Point mutations in a minibinder against a bacterial peroxiredoxin

The target is a bacterial glutathione-dependent peroxiredoxin.

Target sequence: MTLSVGDKLPDANLLRMGAEDPETISLSPLLAGRKVVIFAVPSAFSGTCTTAHVPSYIRTKPALDQAGVDDVICIAANDPFVMSAWADATGAADAGLLFLSDALSEFTKAVGMDFTAPHVGLINRSKRYGAYVVDGVVKILHIEDNPGMCGISAGEAMLEAIQG

Starting binder sequence: MSALERLREIFRRMGLSEAVIEDKLRGQRAAMEAVKARYGLSEEEVERLPKFVRAEAWYERLLAEVERRRRRR

A model of the two together, with the target as the first chain:
Amino acid sequence: MTLSVGDKLPDANLLRMGAEDPETISLSPLLAGRKVVIFAVPSAFSGTCTTAHVPSYIRTKPALDQAGVDDVICIAANDPFVMSAWADATGAADAGLLFLSDALSEFTKAVGMDFTAPHVGLINRSKRYGAYVVDGVVKILHIEDNPGMCGISAGEAMLEAIQG
Amino acid sequence: MSALERLREIFRRMGLSEAVIEDKLRGQRAAMEAVKARYGLSEEEVERLPKFVRAEAWYERLLAEVERRRRRR
Repeated sequence: MTLSVGDKLPDANLLRMGAEDPETISLSPLLAGRKVVIFAVPSAFSGTCTTAHVPSYIRTKPALDQAGVDDVICIAANDPFVMSAWADATGAADAGLLFLSDALSEFTKAVGMDFTAPHVGLINRSKRYGAYVVDGVVKILHIEDNPGMCGISAGEAMLEAIQG
Repeated sequence: MSALERLREIFRRMGLSEAVIEDKLRGQRAAMEAVKARYGLSEEEVERLPKFVRAEAWYERLLAEVERRRRRR
């Protein structure tokens, strides 16, 4: 499929760090009966992701909570060890954001958001987007035309769209 | 042998292309550098952290599974 407003997101097995080893976390139970903001990025530790996209959701997390958002989830095709280190380095973990690894790009490909740019070393990565998902159904979807840009997919734009 | 050189060899034995390997190692390097900077650690100290030791062990388990599947073919 190609991700669109009105779609029910497919289930996926994503990864996060447990106490010692990566743990599988199924996406559908995280979404069922809940209001969730998902933002997806091309690469953990890249400049735009680290300096703009993640900070925008850290800034807006409290207002998103007040608007009834149950979780703010970052998805990237990096492995769970890299995702965990990145969540710590950006302060996102302390801010209460949930970082999930789509290490094999399976979810990303299933929703048609994958891209490869081998000349810059990016293989099976996610386009940059933000989605507001209610009970598994996409209600708001902001996709960056250029994965290197962070504007319409940022936390402020998402919060504004949710509020009004 | 550095942790990143060991991971490179693991990925090669898994049959990943050099492009995929470099992409994966870039992420691992960035993660290690961020932790080094945050806590003022040396290269040796960061490589000994449980997080990175467990990452290597996890990839070794994945490699073992890949090698078992090859033998069954």

All structures and effects on binding are a prediction model's plausible estimates, and none has been measured.

The first design carries A30→M in helix 2 of the binder and is about level with the starting design by the score. Alanine rests against target F45, and methionine does the same. The longer side chain seems to be accommodated without adding anything useful, so the starting design remains the best design so far.

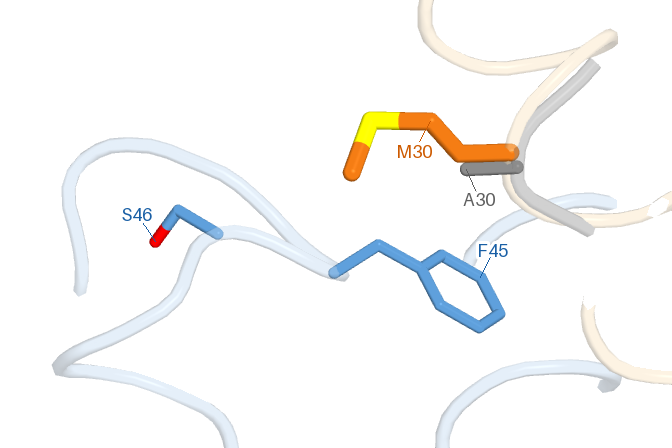
Binder A30→M beside target F45 and S46, with the old side chain in gray, the new one in orange and target residues in blue. In every panel, a dashed line is a polar contact in that particular model; the description keeps to bonds found in a majority of the models.

A30→V, at the same binder position, is predicted to diminish binding. Where alanine lies against target F45, the valine design has no reliable placement on the target. Size alone is an unlikely cause, since methionine is tolerated. Valine branches close to the backbone, which may crowd F45 or suit the helix poorly. A30 stays.

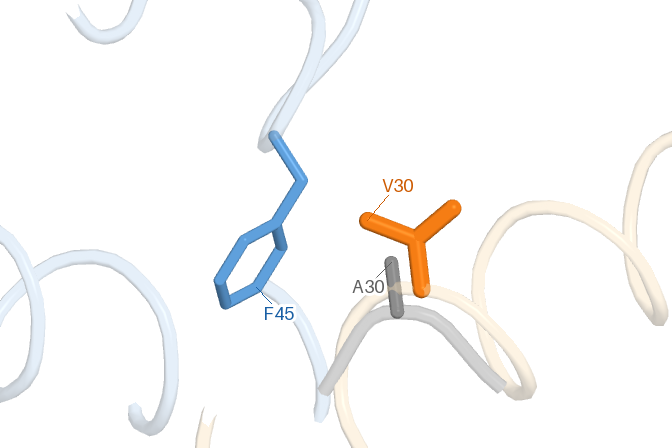
Binder A30→V with target F45.

One turn further along helix 2, A34→L gives a large predicted loss. Binder A34 also sits against target F45, and with leucine there the complex can no longer be modelled with confidence. The helix probably passes too close to the target to admit a bulky, branched side chain, and alanine is retained.

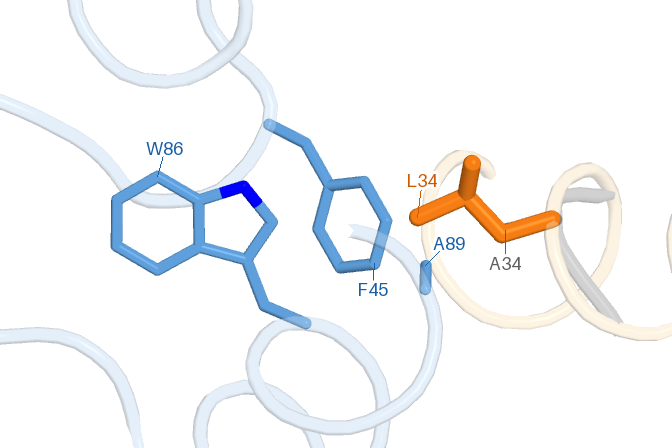
Binder A34→L, superimposed on the earlier design's pose, with target F45, W86 and A89.

In helix 4 of the binder, K51→L is predicted to boost binding. The lysine only grazes target F81, S84, A85 and D88, whereas leucine settles against the ring of F81. A nonpolar side chain plausibly covers this aromatic surface better than one whose charged tip needs to stay hydrated. This becomes the best design so far, and L51 is carried forward.

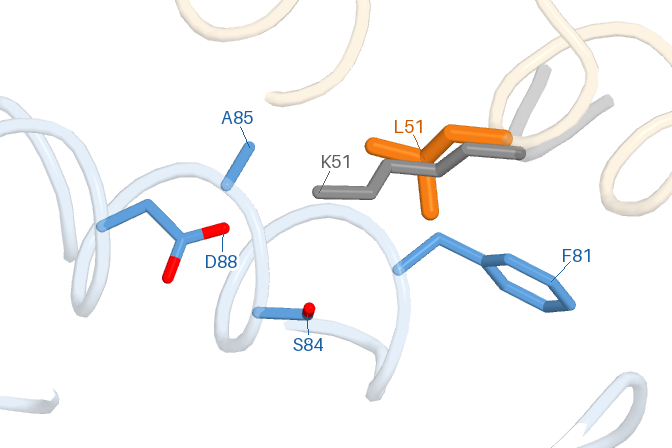
Binder K51→L with target F81, S84, A85 and D88.

The design with A55→D, also in helix 4, is far inferior by the score. Binder A55 contacts target F81, while the aspartate design finds no dependable binding position. Burying a carboxylate against a phenyl ring would strip away its water without supplying a polar partner, which likely accounts for the result. The mutation is dropped.

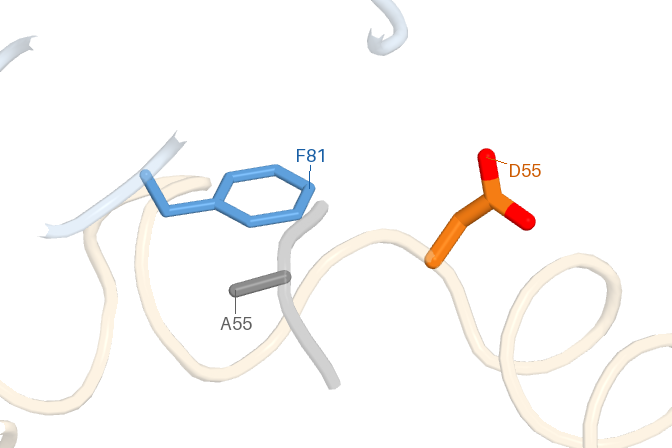
Binder A55→D, superimposed on the earlier design's pose, with target F81.

R38→E reverses a charge in binder helix 2 and is predicted to diminish binding sharply. The arginine, which hydrogen-bonds to the backbone of target D88 in the starting design, only brushes D88 and A89 in the best design so far. With glutamate, the binder's placement becomes uncertain. Such light contacts hardly explain the size of the effect, though repulsion from the acidic D88 may contribute. R38 is kept.

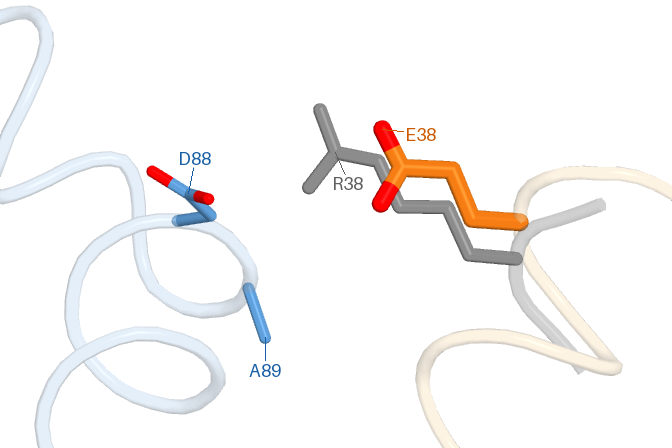
Binder R38→E with target D88 and A89.

W58→F in helix 4 gives a design that is inferior by the score. Tryptophan spans target L15, P22 and F81, while phenylalanine keeps P22 and F81 but no longer reaches L15. Elsewhere, binder A19 loses its contact with target I123. The smaller ring appears to fill this nonpolar patch less completely and may let the binder shift, so W58 remains.

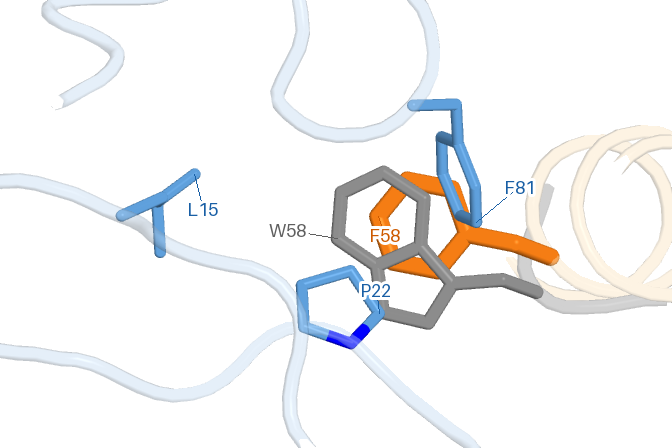
Binder W58→F with target L15, P22 and F81.

With R54→E in helix 4, the predicted loss is large. Binder R54 lies along target E20 and forms a salt bridge with it, and the glutamate design yields no trustworthy model of the complex. The mutation presumably turns an attraction into a repulsion beside a target loop that also carries the acidic D21. The arginine is retained.

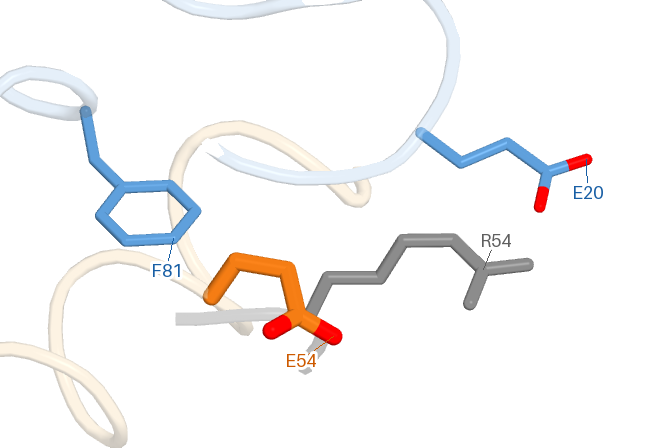
Binder R54→E with target E20 and F81.

A55→M in helix 4 is predicted to boost binding substantially. Both alanine and methionine contact target F81, so the difference does not come from a new partner. The long, flexible, nonpolar side chain probably covers more of the ring, without the cost of burying a charge that aspartate would incur. The best design so far now carries both L51 and M55.

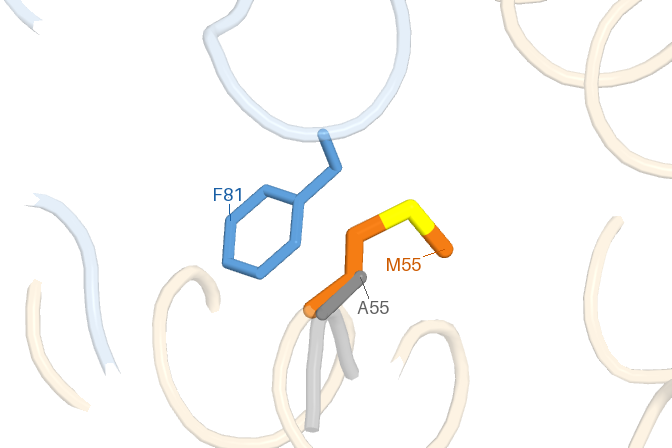
Binder A55→M with target F81.

Y59→K, a turn further along helix 4, brings a large predicted loss. The tyrosine both leans on target D79 and hydrogen-bonds to it, whereas the lysine design cannot be placed reliably. Lysine could in principle pair with aspartate, but opposite charge does not appear to be enough here. The rigid ring and the hydroxyl it positions may both be needed, and Y59 stays.

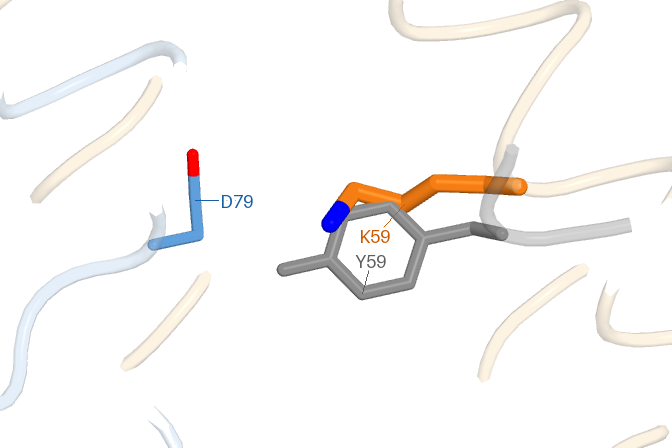
Binder Y59→K with target D79.

L51→Q in helix 4 makes the design far inferior by the score. Leucine sits firmly against target F81, while glutamine scarcely meets it. The result agrees with the weak contact made by the original lysine, suggesting that a side chain with a polar end, charged or not, is a poor match for this surface. L51 is kept.

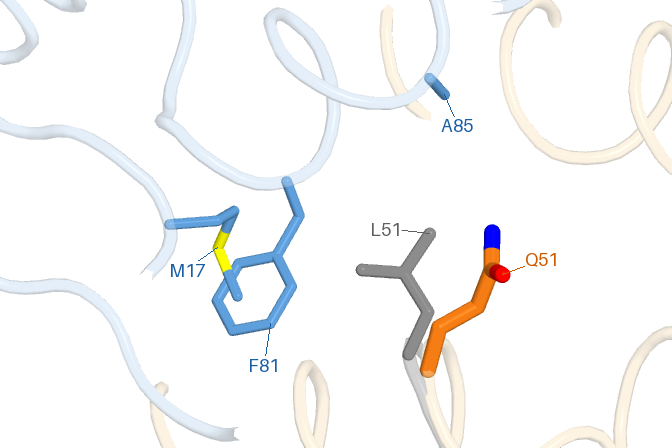
Binder L51→Q with target M17, F81 and A85.

W58→F, now made in the design that contains M55, is predicted to diminish binding greatly. Phenylalanine again holds on to target P22 and F81 and gives up L15. This time the side effect is that binder Y59 no longer packs against target D79. The nearby methionine evidently does not make up for the smaller ring, and the tryptophan, which is retained, may also help to seat its neighbours.

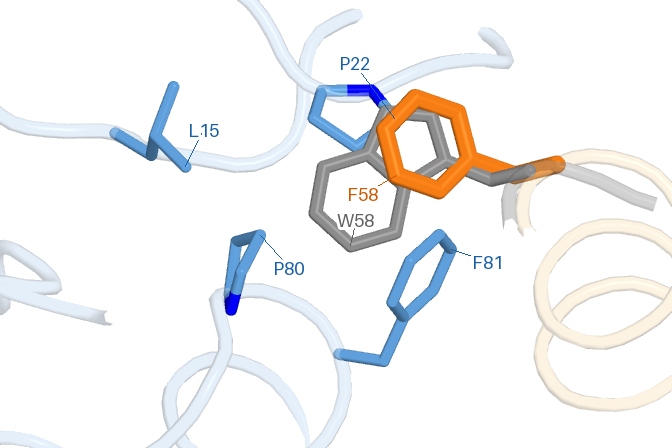
Binder W58→F with target L15, P22, P80 and F81.

The helix 4 mutation L51→P produces a large predicted loss. Close contact between leucine and target F81 dwindles to a glancing one with proline. Although nonpolar, proline is probably too short to cover the ring, and it may also distort the local backbone. Taken with lysine and glutamine, this suggests that the position needs reach as well as hydrophobicity. Leucine stays.

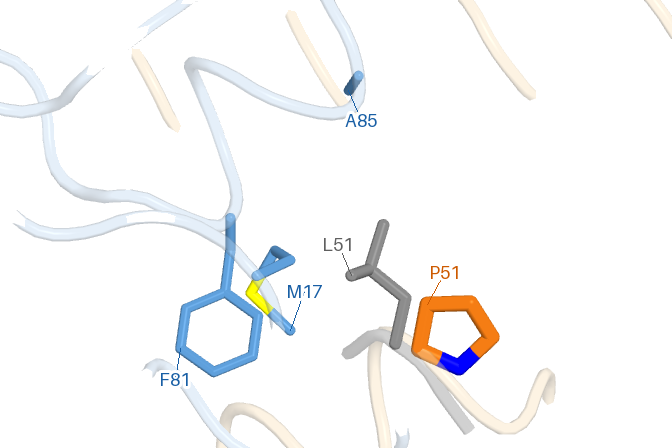
Binder L51→P with target M17, F81 and A85.

The design carrying W58→L in helix 4 is much inferior by the score. Tryptophan bridges target L15, P22 and F81, but with leucine no convincing bound arrangement emerges. Since both smaller hydrophobic replacements fall short, the broad, flat surface of the indole seems to matter beyond simple nonpolar character. The best design so far is unchanged.

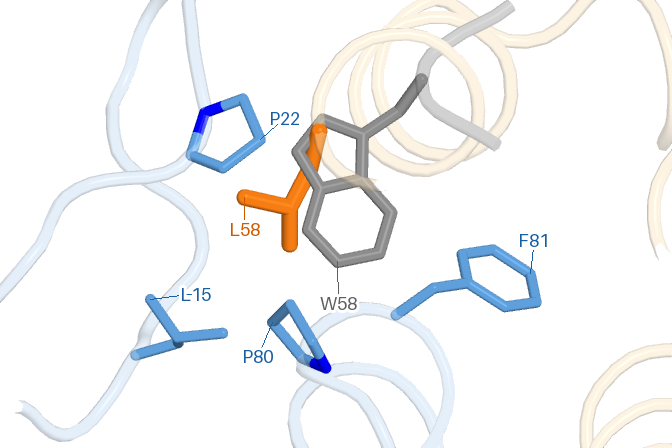
Binder W58→L with target L15, P22, P80 and F81.

A3→M, near the start of binder helix 1, yields a predicted gain. Neither alanine nor methionine makes a persistent contact with the target, so the contacts do not explain the result. An indirect effect on the binder's own fold is possible but unconfirmed. M3 joins L51 and M55 in the best design so far.

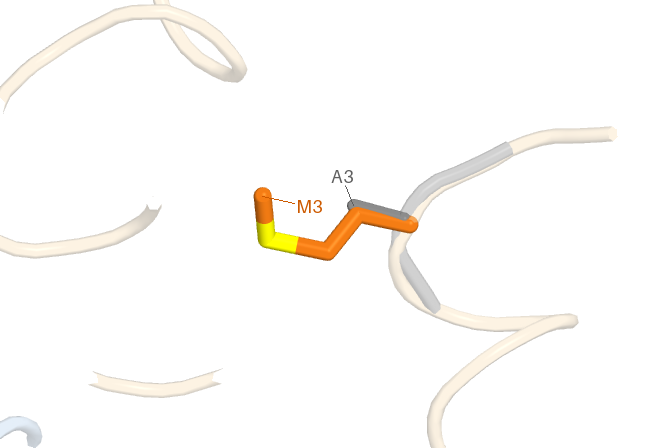
Binder A3→M, with no target residue near enough to be drawn.

M55→L in helix 4 is predicted to diminish binding markedly. Leucine still contacts target F81, as methionine does, and binder W58 even picks up a contact with target P80, so no lost partner accounts for the outcome. One reading is that unbranched methionine can mould itself to the ring in a way that branched leucine, short alanine and charged aspartate cannot. M55 is retained.

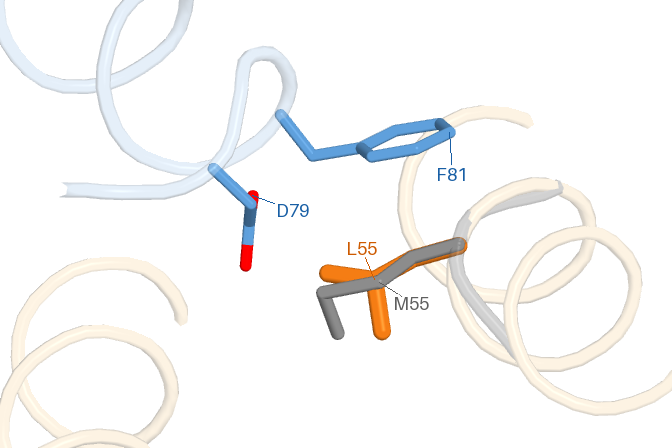
Binder M55→L with target D79 and F81.

The best design overall combines A3→M, K51→L and A55→M. It is far superior to the starting design by the score, and its interface is predicted with confidence.

Final binder sequence: MSMLERLREIFRRMGLSEAVIEDKLRGQRAAMEAVKARYGLSEEEVERLPLFVRMEAWYERLLAEVERRRRRR

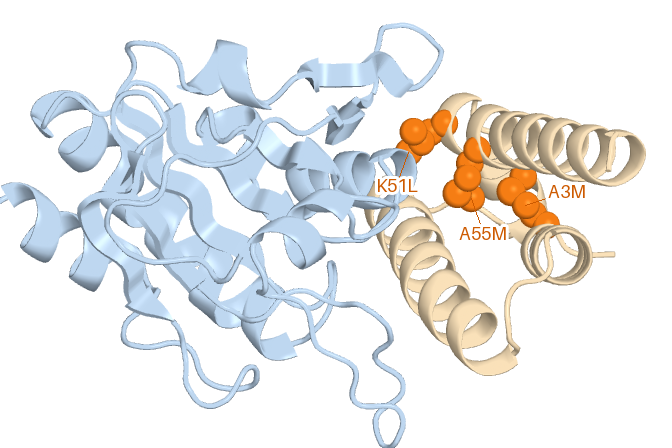
The whole final complex, with the target in pale blue, the binder in pale orange and the side chains that differ from the start as orange spheres.

The predictions favor a binder that surrounds target F81 with well-fitted nonpolar side chains from helix 4. Leucine is preferred at binder position 51, where in the final design it contacts target M17, F81 and A85. Flexible methionine is preferred at 55, and tryptophan at 58, where it stretches across target L15, P22 and F81. Around this core, the predictions favor partners for the target's acidic residues: binder R54 for E20, and binder Y59 for D79. Binder R61 also forms a salt bridge with target D21, although no mutation tests it.

On helix 2, the predictions favor keeping alanine at binder positions 30 and 34 against target F45, with methionine tolerated at 30, and arginine at 38 near target D88. The rest of this helix's modelled interface is untested. Binder A19 and V20 lie against target I123, binder D23 hydrogen-bonds to the backbone of that residue and pairs with target R125, and binder R26 hydrogen-bonds to the backbone of target G121. Binder Q28 engages target D79 and V82, and binder A31 touches target F45 and V82.

The changes to avoid in the binder, on these predictions, are acidic residues at 38, 54 and 55, valine at 30, leucine at 34 or in place of M55, polar residues or proline at 51, smaller side chains at 58, and lysine at 59. Hydrophobicity alone does not appear to satisfy this target, since the preferred nonpolar shape differs from one position to the next.